The target was 4-carboxymuconolactone decarboxylase.

Target sequence: MSNDRYKAGLKIRREVVGAKQVDAWLGEEDPFTAPLEEIITEFGWGTIWSRPGLTRQTRSLLTIVLLAAQNRQDELEVHLTNAINNGCSREEIREALLHTAAYCGLPTARSSIKLAAKVLANKSSDSK

Starting binder sequence: SAQAKEIKYLKTLSIPELRDNVEERQEQIATLEERKAEHLEKASGEKDAKQITADADGAIANAQEELDDIQEQLAIKIAQQ

This is the structural model for those sequences.
Amino acid sequence: MSNDRYKAGLKIRREVVGAKQVDAWLGEEDPFTAPLEEIITEFGWGTIWSRPGLTRQTRSLLTIVLLAAQNRQDELEVHLTNAINNGCSREEIREALLHTAAYCGLPTARSSIKLAAKVLANKSSDSK
Amino acid sequence: SAQAKEIKYLKTLSIPELRDNVEERQEQIATLEERKAEHLEKASGEKDAKQITADADGAIANAQEELDDIQEQLAIKIAQQ
């Protein structure tokens, strides 16, 4: 029987990340990582992202800022792609990362914006 | 392949679940269209508008491809009833 919170989280995860990518992950079962993936879906997506107080796009921008602040570059790259897929603009992403300069310092903002420029340039090339 | 893994997962879904997923993707596409229009309204010139359109159309195309995969699986399951 499915967990209702898990189902709600999966819906949101598929909408933000991309249903094709998430469904590919679900179709490829890895027993070592599966318990963590269930927790991520149920808690991160089904408990936190499901709250009605912010739009999905705002939550994407918050996630980008938090990952930049923590210097989580691998996760930041993934969520930059998710933000475009989720309907954020390049301007919104740039402004969110610029905001980190005021609170986390210029090196954090510079590193994050350089990564964003690289990621977004690759999306333009992929769309050709 | 990612496509094969996606289809493997979709095959586990019931007809009601697949119908729910169709509606979800259609709603997602509508949201992306609305966001595209909002960003274009604020665009600062033709180059900016072109970039906004390319990004939005890419996101919409991805969601449409996902919708197509779901609708295909739904049709297969209905035919198997």
């Amino acid at each position: 029987m499915s967990n209702d919170r898990y189902k709600a989280g999966l819906k949101i995860r598929r909408e933000v990340v991309g249903a094709k990518q998430v469904d590919a992950w679900l179709g490829e079962e890895d027993p070592f990582t599966a318990p963590l993936e269930e927790i991520i879906t149920e808690f991160g997506w089904g408990t936190i992202w499901s709250r009605p107080g912010l739009t999905r796009q705002t939550r994407s921008l918050l996630t980008i800022v938090l990952l930049a602040a923590q210097n989580r570059q691998d996760e930041l790259e993934v969520h930059l792609t998710n933000a475009i897929n989720n309907g954020c603009s390049r301007e919104e992403i740039r402004e969110a990362l610029l905001h980190t300069a005021a609170y986390c310092g210029l090196p954090t903002a510079r590193s994050s914006i350089k990564l964003a420029a690289k990621v977004l340039a690759n999306k333009s090339s992929d769309s050709k | 392949s990612a496509q094969a893994k996606e289809i493997k997962y979709l095959k586990t879904l019931s007809i009601p679940e697949l119908r729910d997923n169709v509606e979800e993707r259609q709603e997602q596409i509508a949201t992306l269209e609305e966001r595209k229009a909002e960003h274009l309204e604020k665009a600062s010139g033709e180059k900016d508008a072109k970039q906004i359109t390319a990004d939005a159309d890419g996101a919409i195309a991805n969601a449409q491809e996902e919708l197509d995969d779901i609708q295909e699986q739904l049709a297969i399951k209905i035919a198997q009833q």

Every structure and outcome described here came from a model's prediction, and none was measured in an experiment.

## Mutant 1: Ala2→Leu

Ala2, in the binder's first helix, only grazed target Ala24. With leucine in its place, engagement with the target was predicted to be preserved, and the starting design remained the baseline. The longer side chain lay against target Lys20, Gln21 and Ala24, and binder Glu6 also reached Ala24. Extra contact at this end of the helix appeared to be worth little.

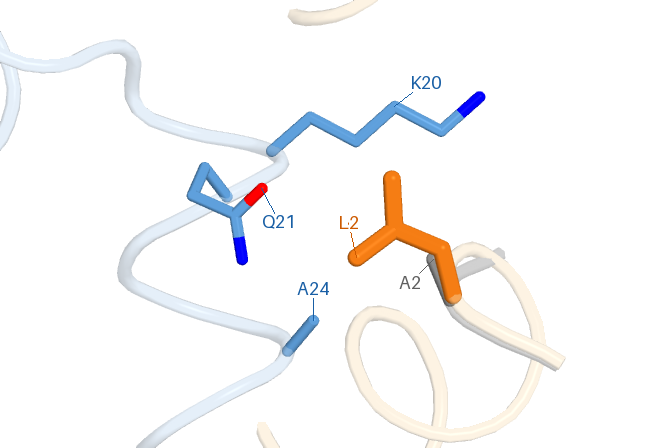
Ala2→Leu beside target Lys20, Gln21 and Ala24, with the old side chain in gray, the new one in orange and target residues in blue. Throughout, dashed lines are the polar contacts of just the one model drawn; the text counts only contacts that most of the models share.

## Mutant 2: Gln28→Glu

Gln28, in the binder's second helix, rested against target Glu15 and hydrogen-bonded to its backbone. The computed read on glutamate was probably no real difference in affinity, so the baseline stood. Glu28 still touched Glu15 but lost the hydrogen bond, as expected of a side chain with no amide to donate one. That bond was probably dispensable in this design.

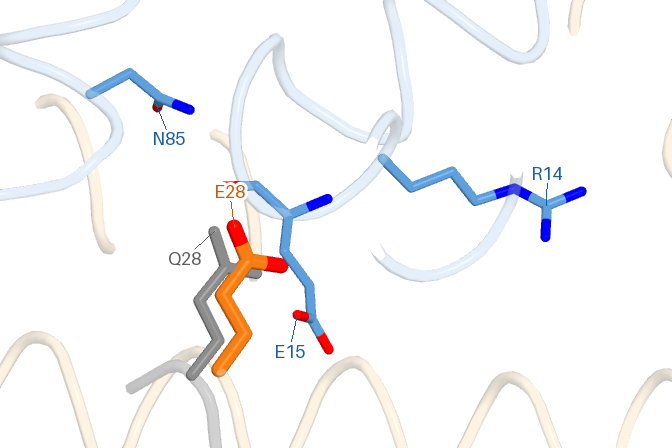
Gln28→Glu with target Arg14, Glu15 and Asn85.

## Mutant 3: Asp55→Gly

In the binder's third helix, Asp55 sat against target Ile84 and Arg90 and formed a salt bridge with the arginine. With glycine, the predicted direction of binding was downward, and the substitution was dropped. The mutant could not be placed reliably on the target, so its contacts were unknown. Glycine removed the charged side chain and also tends to loosen helices, and either effect could have caused the decline.

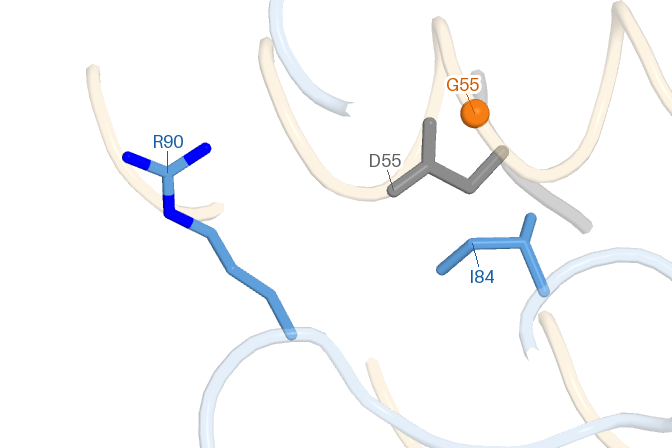
Asp55→Gly with target Ile84 and Arg90.

## Mutant 4: Leu32→Arg

Leu32, in the second helix, made only glancing contact with target Asn85, Asn86 and Gly87, where a helix gives way to a loop. In silico, the arginine mutant's affinity was on par with the baseline, which was retained. Arg32 hydrogen-bonded to the backbone of Asn85. Farther away, binder Glu6 gained a salt bridge to target Arg14, while binder Lys5 lost one to target Glu28. These changes may have offset each other, or may each have mattered little.

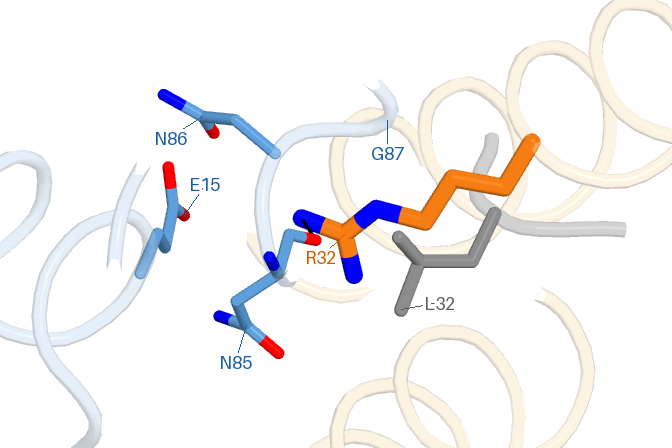
Leu32→Arg with target Glu15, Asn85, Asn86 and Gly87.

## Mutant 5: Leu32→His

The same leucine, at the edge of target residues Asn85 to Gly87, was next replaced by histidine. On taking this substitution, the binder was expected to engage the target about as well as before, and the baseline did not change. His32 leaned on Asn86, and binder Glu24 picked up a salt bridge to target Arg56, while binder Lys5 again lost target Glu28. Position 32 seemed to accept sizeable side chains of quite different chemistry.

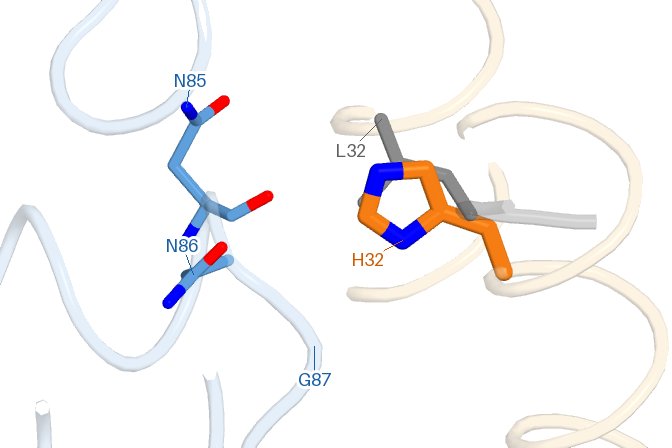
Leu32→His with target Asn85, Asn86 and Gly87.

## Mutant 6: Arg35→Lys

Arg35, in the second helix, touched target Gln57, hydrogen-bonded to the backbone of target Gly87 and formed a salt bridge with target Glu92. The model's read on lysine was probably no real change in affinity, and arginine stayed. Lys35 kept only the contact with Gln57. The arginine's polar bonds were apparently less important than they looked, although the positive charge common to both residues may still have helped.

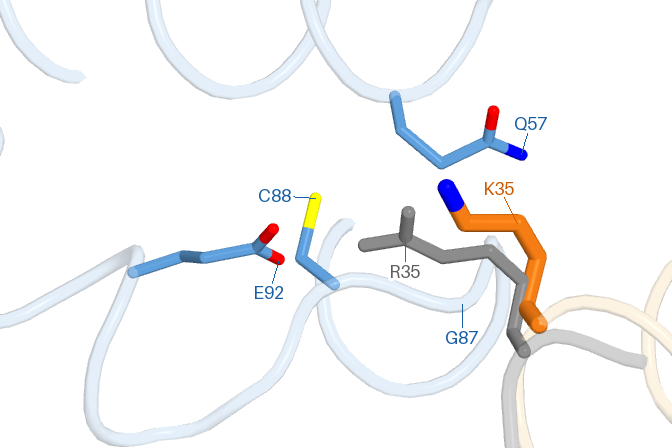
Arg35→Lys with target Gln57, Gly87, Cys88 and Glu92.

## Mutant 7: Glu24→Ile

Glu24, in the second helix, lay against target Lys11 and close to the like charge of target Glu15. For isoleucine, predicted binding moved downward, and the baseline was kept. No dependable bound arrangement emerged to explain this. Any relief from charge repulsion was presumably outweighed by the cost of putting a branched, nonpolar side chain between charged target residues, where it could offer no hydrogen bond.

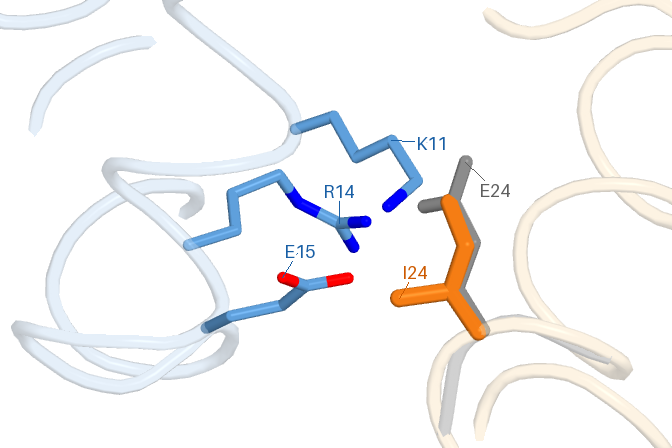
Glu24→Ile, with the mutant laid onto the earlier design's pose, near target Lys11, Arg14 and Glu15.

## Mutant 8: Asn21→Asp

Asn21, in the second helix, hydrogen-bonded to target Arg14. In silico, the aspartate mutant's affinity improved greatly over the starting design, and it became the new baseline.

Asp21 lay against target Lys11 and formed a salt bridge with it. Contacts also shifted elsewhere: binder Glu6 paired with target Arg14, binder Asn62 hydrogen-bonded to target Asn85, and binder Ala2 met target Lys20, while binder Lys5 let go of target Ala24 and Glu28. Since aspartate is nearly the same size as asparagine, the likely cause was the added negative charge facing the target's basic Lys7, Lys11 and Arg14. The share owed to the wider rearrangement could not be separated out.

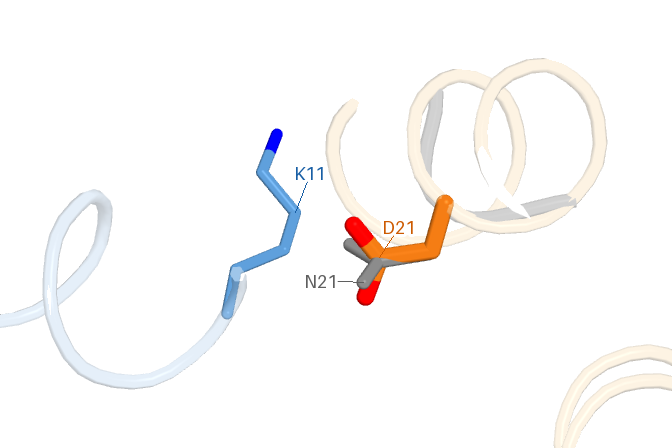
Asn21→Asp beside target Lys11, with the old binder laid onto the new pose.

## Mutant 9: Ala54→Lys

Ala54, in the third helix, had no consistent contact with the target. With lysine there, engagement was predicted to hold level, so the baseline still carried Asn21→Asp alone. Lys54 reached the target's C-terminal end, hydrogen-bonding to Ser127 and to the backbone of Ser124. Bonds between a flexible side chain and a chain end may have barely repaid the cost of ordering them.

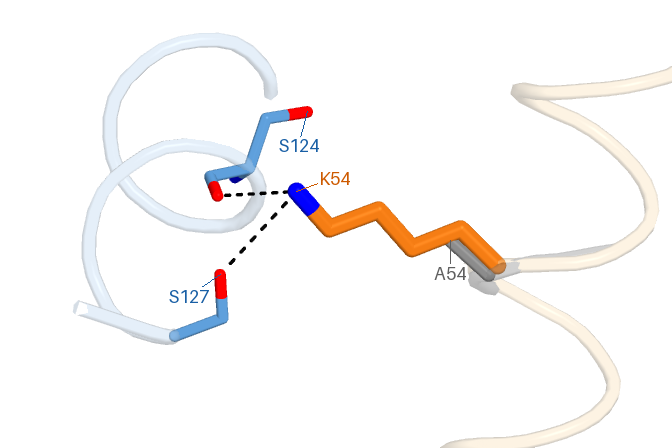
Ala54→Lys with target Ser124 and Ser127.

## Mutant 10: Glu17→Pro

Glu17, early in the second helix, formed a salt bridge with target Lys7. The computed read on proline was a probable loss in affinity, and it was not carried forward. Pro17 made no lasting contact with the target, and binder Glu6 and Glu66 both lost salt bridges to target Arg14, although the first helix gained some contacts. Losing the pairing with Lys7 was a plausible cause, and proline's rigid backbone may have added to it.

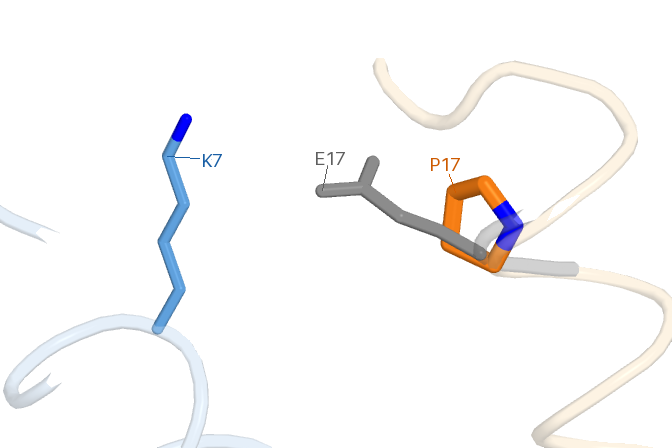
Glu17→Pro with target Lys7.

## Mutant 11: Leu32→Ala

Binder Leu32, still only brushing target Asn85, Asn86 and Gly87, was shortened to alanine. The predicted direction of binding was steeply downward, and leucine was retained. Ala32 no longer held any contact with the target. Binder Gln28 and Arg35 stopped nestling against target Glu15 and Gly87, respectively, and binder Glu6 lost its bridge to target Arg14.

Arginine and histidine had been tolerated, albeit on the earlier baseline, so the position probably needed bulk more than hydrophobicity. A large side chain may have supported its neighbours in a way that its light target contacts did not reveal.

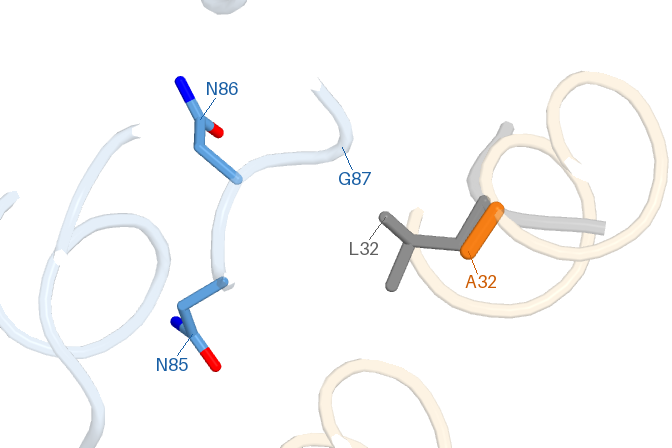
Leu32→Ala with target Asn85, Asn86 and Gly87.

## Mutant 12: Val22→Ile

Val22, in the second helix, had no regular partner on the target. In silico, the isoleucine mutant's affinity matched the baseline, which stayed in place. Ile22 was likewise out of contact, which probably explained why the small increase in size went unnoticed. The bridge from binder Glu6 to target Arg14 disappeared here too, suggesting that its loss alone had not caused the earlier declines.

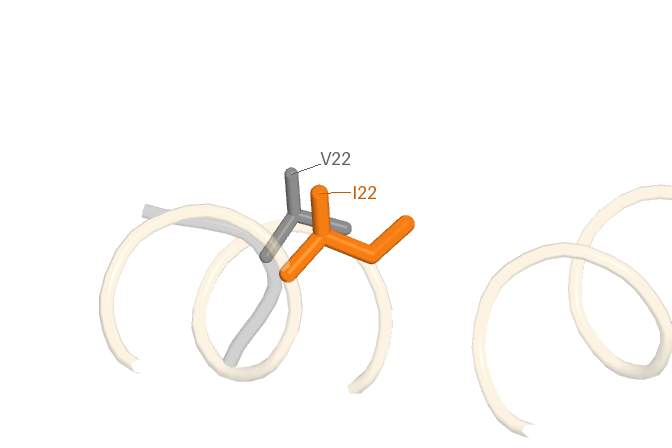
Val22→Ile, with no target residue close enough to be drawn.

## Mutant 13: Ala59→Leu

Ala59, in the third helix, sat directly against target Asn85. When the binder took on leucine, its engagement was predicted to be severely impaired, and alanine was kept. The model found no trustworthy placement for this mutant. The simplest inference was steric: the helix approached the target closely enough to fit a methyl group, and leucine would have pushed the surfaces apart.

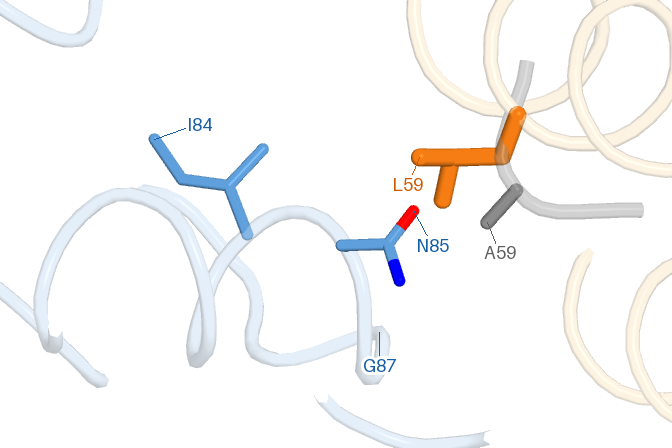
Ala59→Leu with target Ile84, Asn85 and Gly87.

## Mutant 14: Glu66→Tyr

In the baseline, Glu66 of the third helix touched target Ala19 and formed a salt bridge with target Arg14. The model's read on tyrosine was a large loss in affinity, and the substitution was discarded. Tyr66 nevertheless spread across target Arg14, Ala19, Lys20 and Asp23, hydrogen-bonding to Arg14 and Asp23, and the contacts of the binder's first helix shifted. The broader footprint apparently could not make up for the missing charge, or for the adjustment needed to fit the ring.

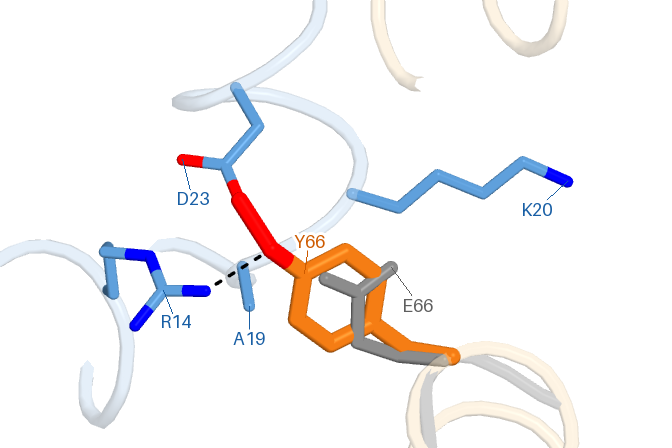
Glu66→Tyr among target Arg14, Ala19, Lys20 and Asp23, with the old binder laid onto the new pose.

## Mutant 15: Glu24→Ser

Binder Glu24 now formed a salt bridge with target Lys11 but was still close to the negative charge of target Glu15. With serine, predicted binding moved upward, and Asn21→Asp/Glu24→Ser became the baseline.

Ser24 hydrogen-bonded to Glu15, and binder Asp20 took up a salt bridge with Lys11. The substitution probably exchanged a repulsion for a hydrogen bond while leaving the lysine an acidic partner. Isoleucine had also removed the charge, on the starting design, and had fared worse, so serine's small size and polarity seemed to matter.

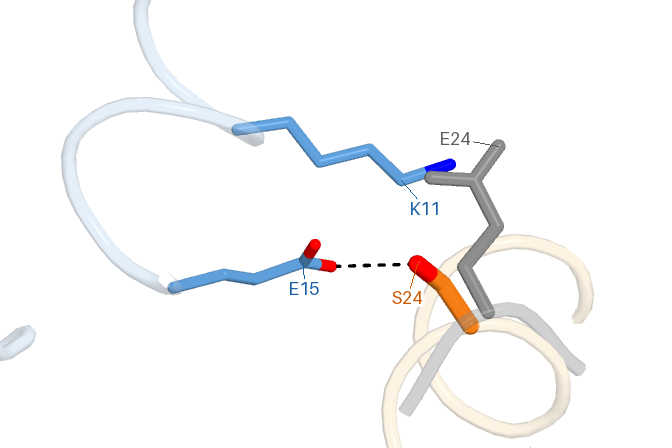
Glu24→Ser with target Lys11 and Glu15.

## Mutant 16: Glu17→Leu

Binder Glu17, still paired with target Lys7, was changed to leucine. In silico, this mutant's affinity declined relative to the baseline, and glutamate stayed. Leu17 only skimmed Lys7, and binder Asp20 lost its bridge to target Lys11, although binder Glu6 regained one to target Arg14. Leucine suits a helix, unlike proline, so the decline with both pointed to the missing negative charge as the shared cause.

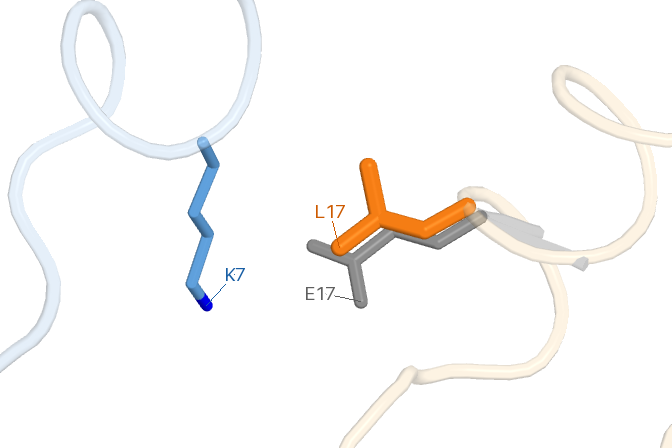
Glu17→Leu with target Lys7.

## Mutant 17: Lys5→Ile

Lys5, in the binder's first helix, lay against target Asp23 and Gly27. With isoleucine, engagement was expected to be preserved, and the baseline was left as it was. Ile5 touched the same residues, while binder Ala2 lost contact with target Lys20. The position appeared to supply surface contact that did not depend on a positive charge.

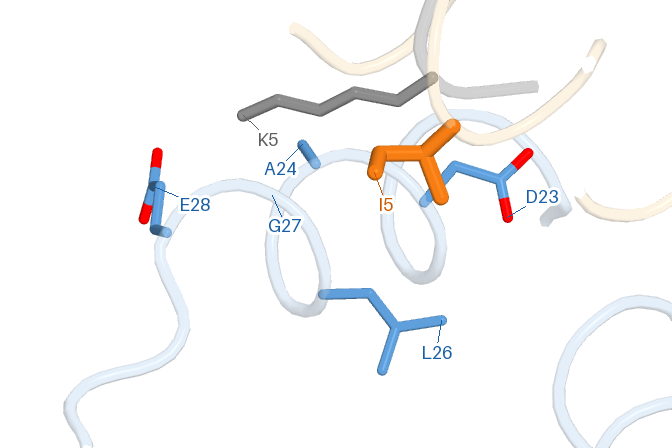
Lys5→Ile with target Asp23, Ala24, Leu26, Gly27 and Glu28.

## The resulting design

The best design overall was Asn21→Asp/Glu24→Ser. It was predicted to bind far better than the starting binder, and its interface was modelled with confidence.

Final binder sequence: SAQAKEIKYLKTLSIPELRDDVESRQEQIATLEERKAEHLEKASGEKDAKQITADADGAIANAQEELDDIQEQLAIKIAQQ

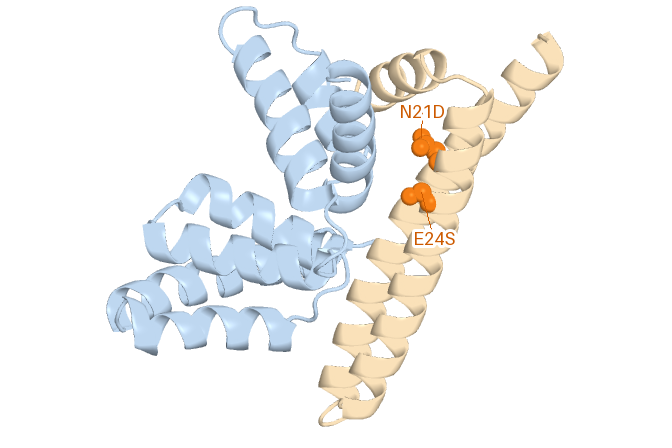
The whole final complex, with the target in pale blue, the binder in pale orange and the side chains of Asn21→Asp/Glu24→Ser as orange spheres.

## What the predictions favored

The predictions favored an acidic stretch on the binder's second helix, facing target Lys7 and Lys11. That meant glutamate at position 17 and aspartate at 21, followed by a small polar residue at 24 to meet target Glu15. In the final model it was binder Asp20 that bridged to Lys11, so Asp21 may have contributed through local charge more than through a fixed pairing. Farther along, position 32 needed bulk, with leucine, arginine or histidine all serving.

On the third helix, the predictions favored keeping Asp55 against target Arg90, the small Ala59 against target Asn85, and Glu66 near target Arg14 and Ala19, although each preference rested on a single substitution. Binder positions 2, 5, 22, 28, 35 and 54 tolerated the changes tried without gaining from them.

The changes to avoid, for predicted affinity, were removing the acids at 17, 55 or 66, putting a branched hydrophobic residue at 24, cutting 32 down to alanine and enlarging 59. Added contacts were a poor guide by themselves, and the target appeared to respond most to complementary charge and side chains that fitted the available space.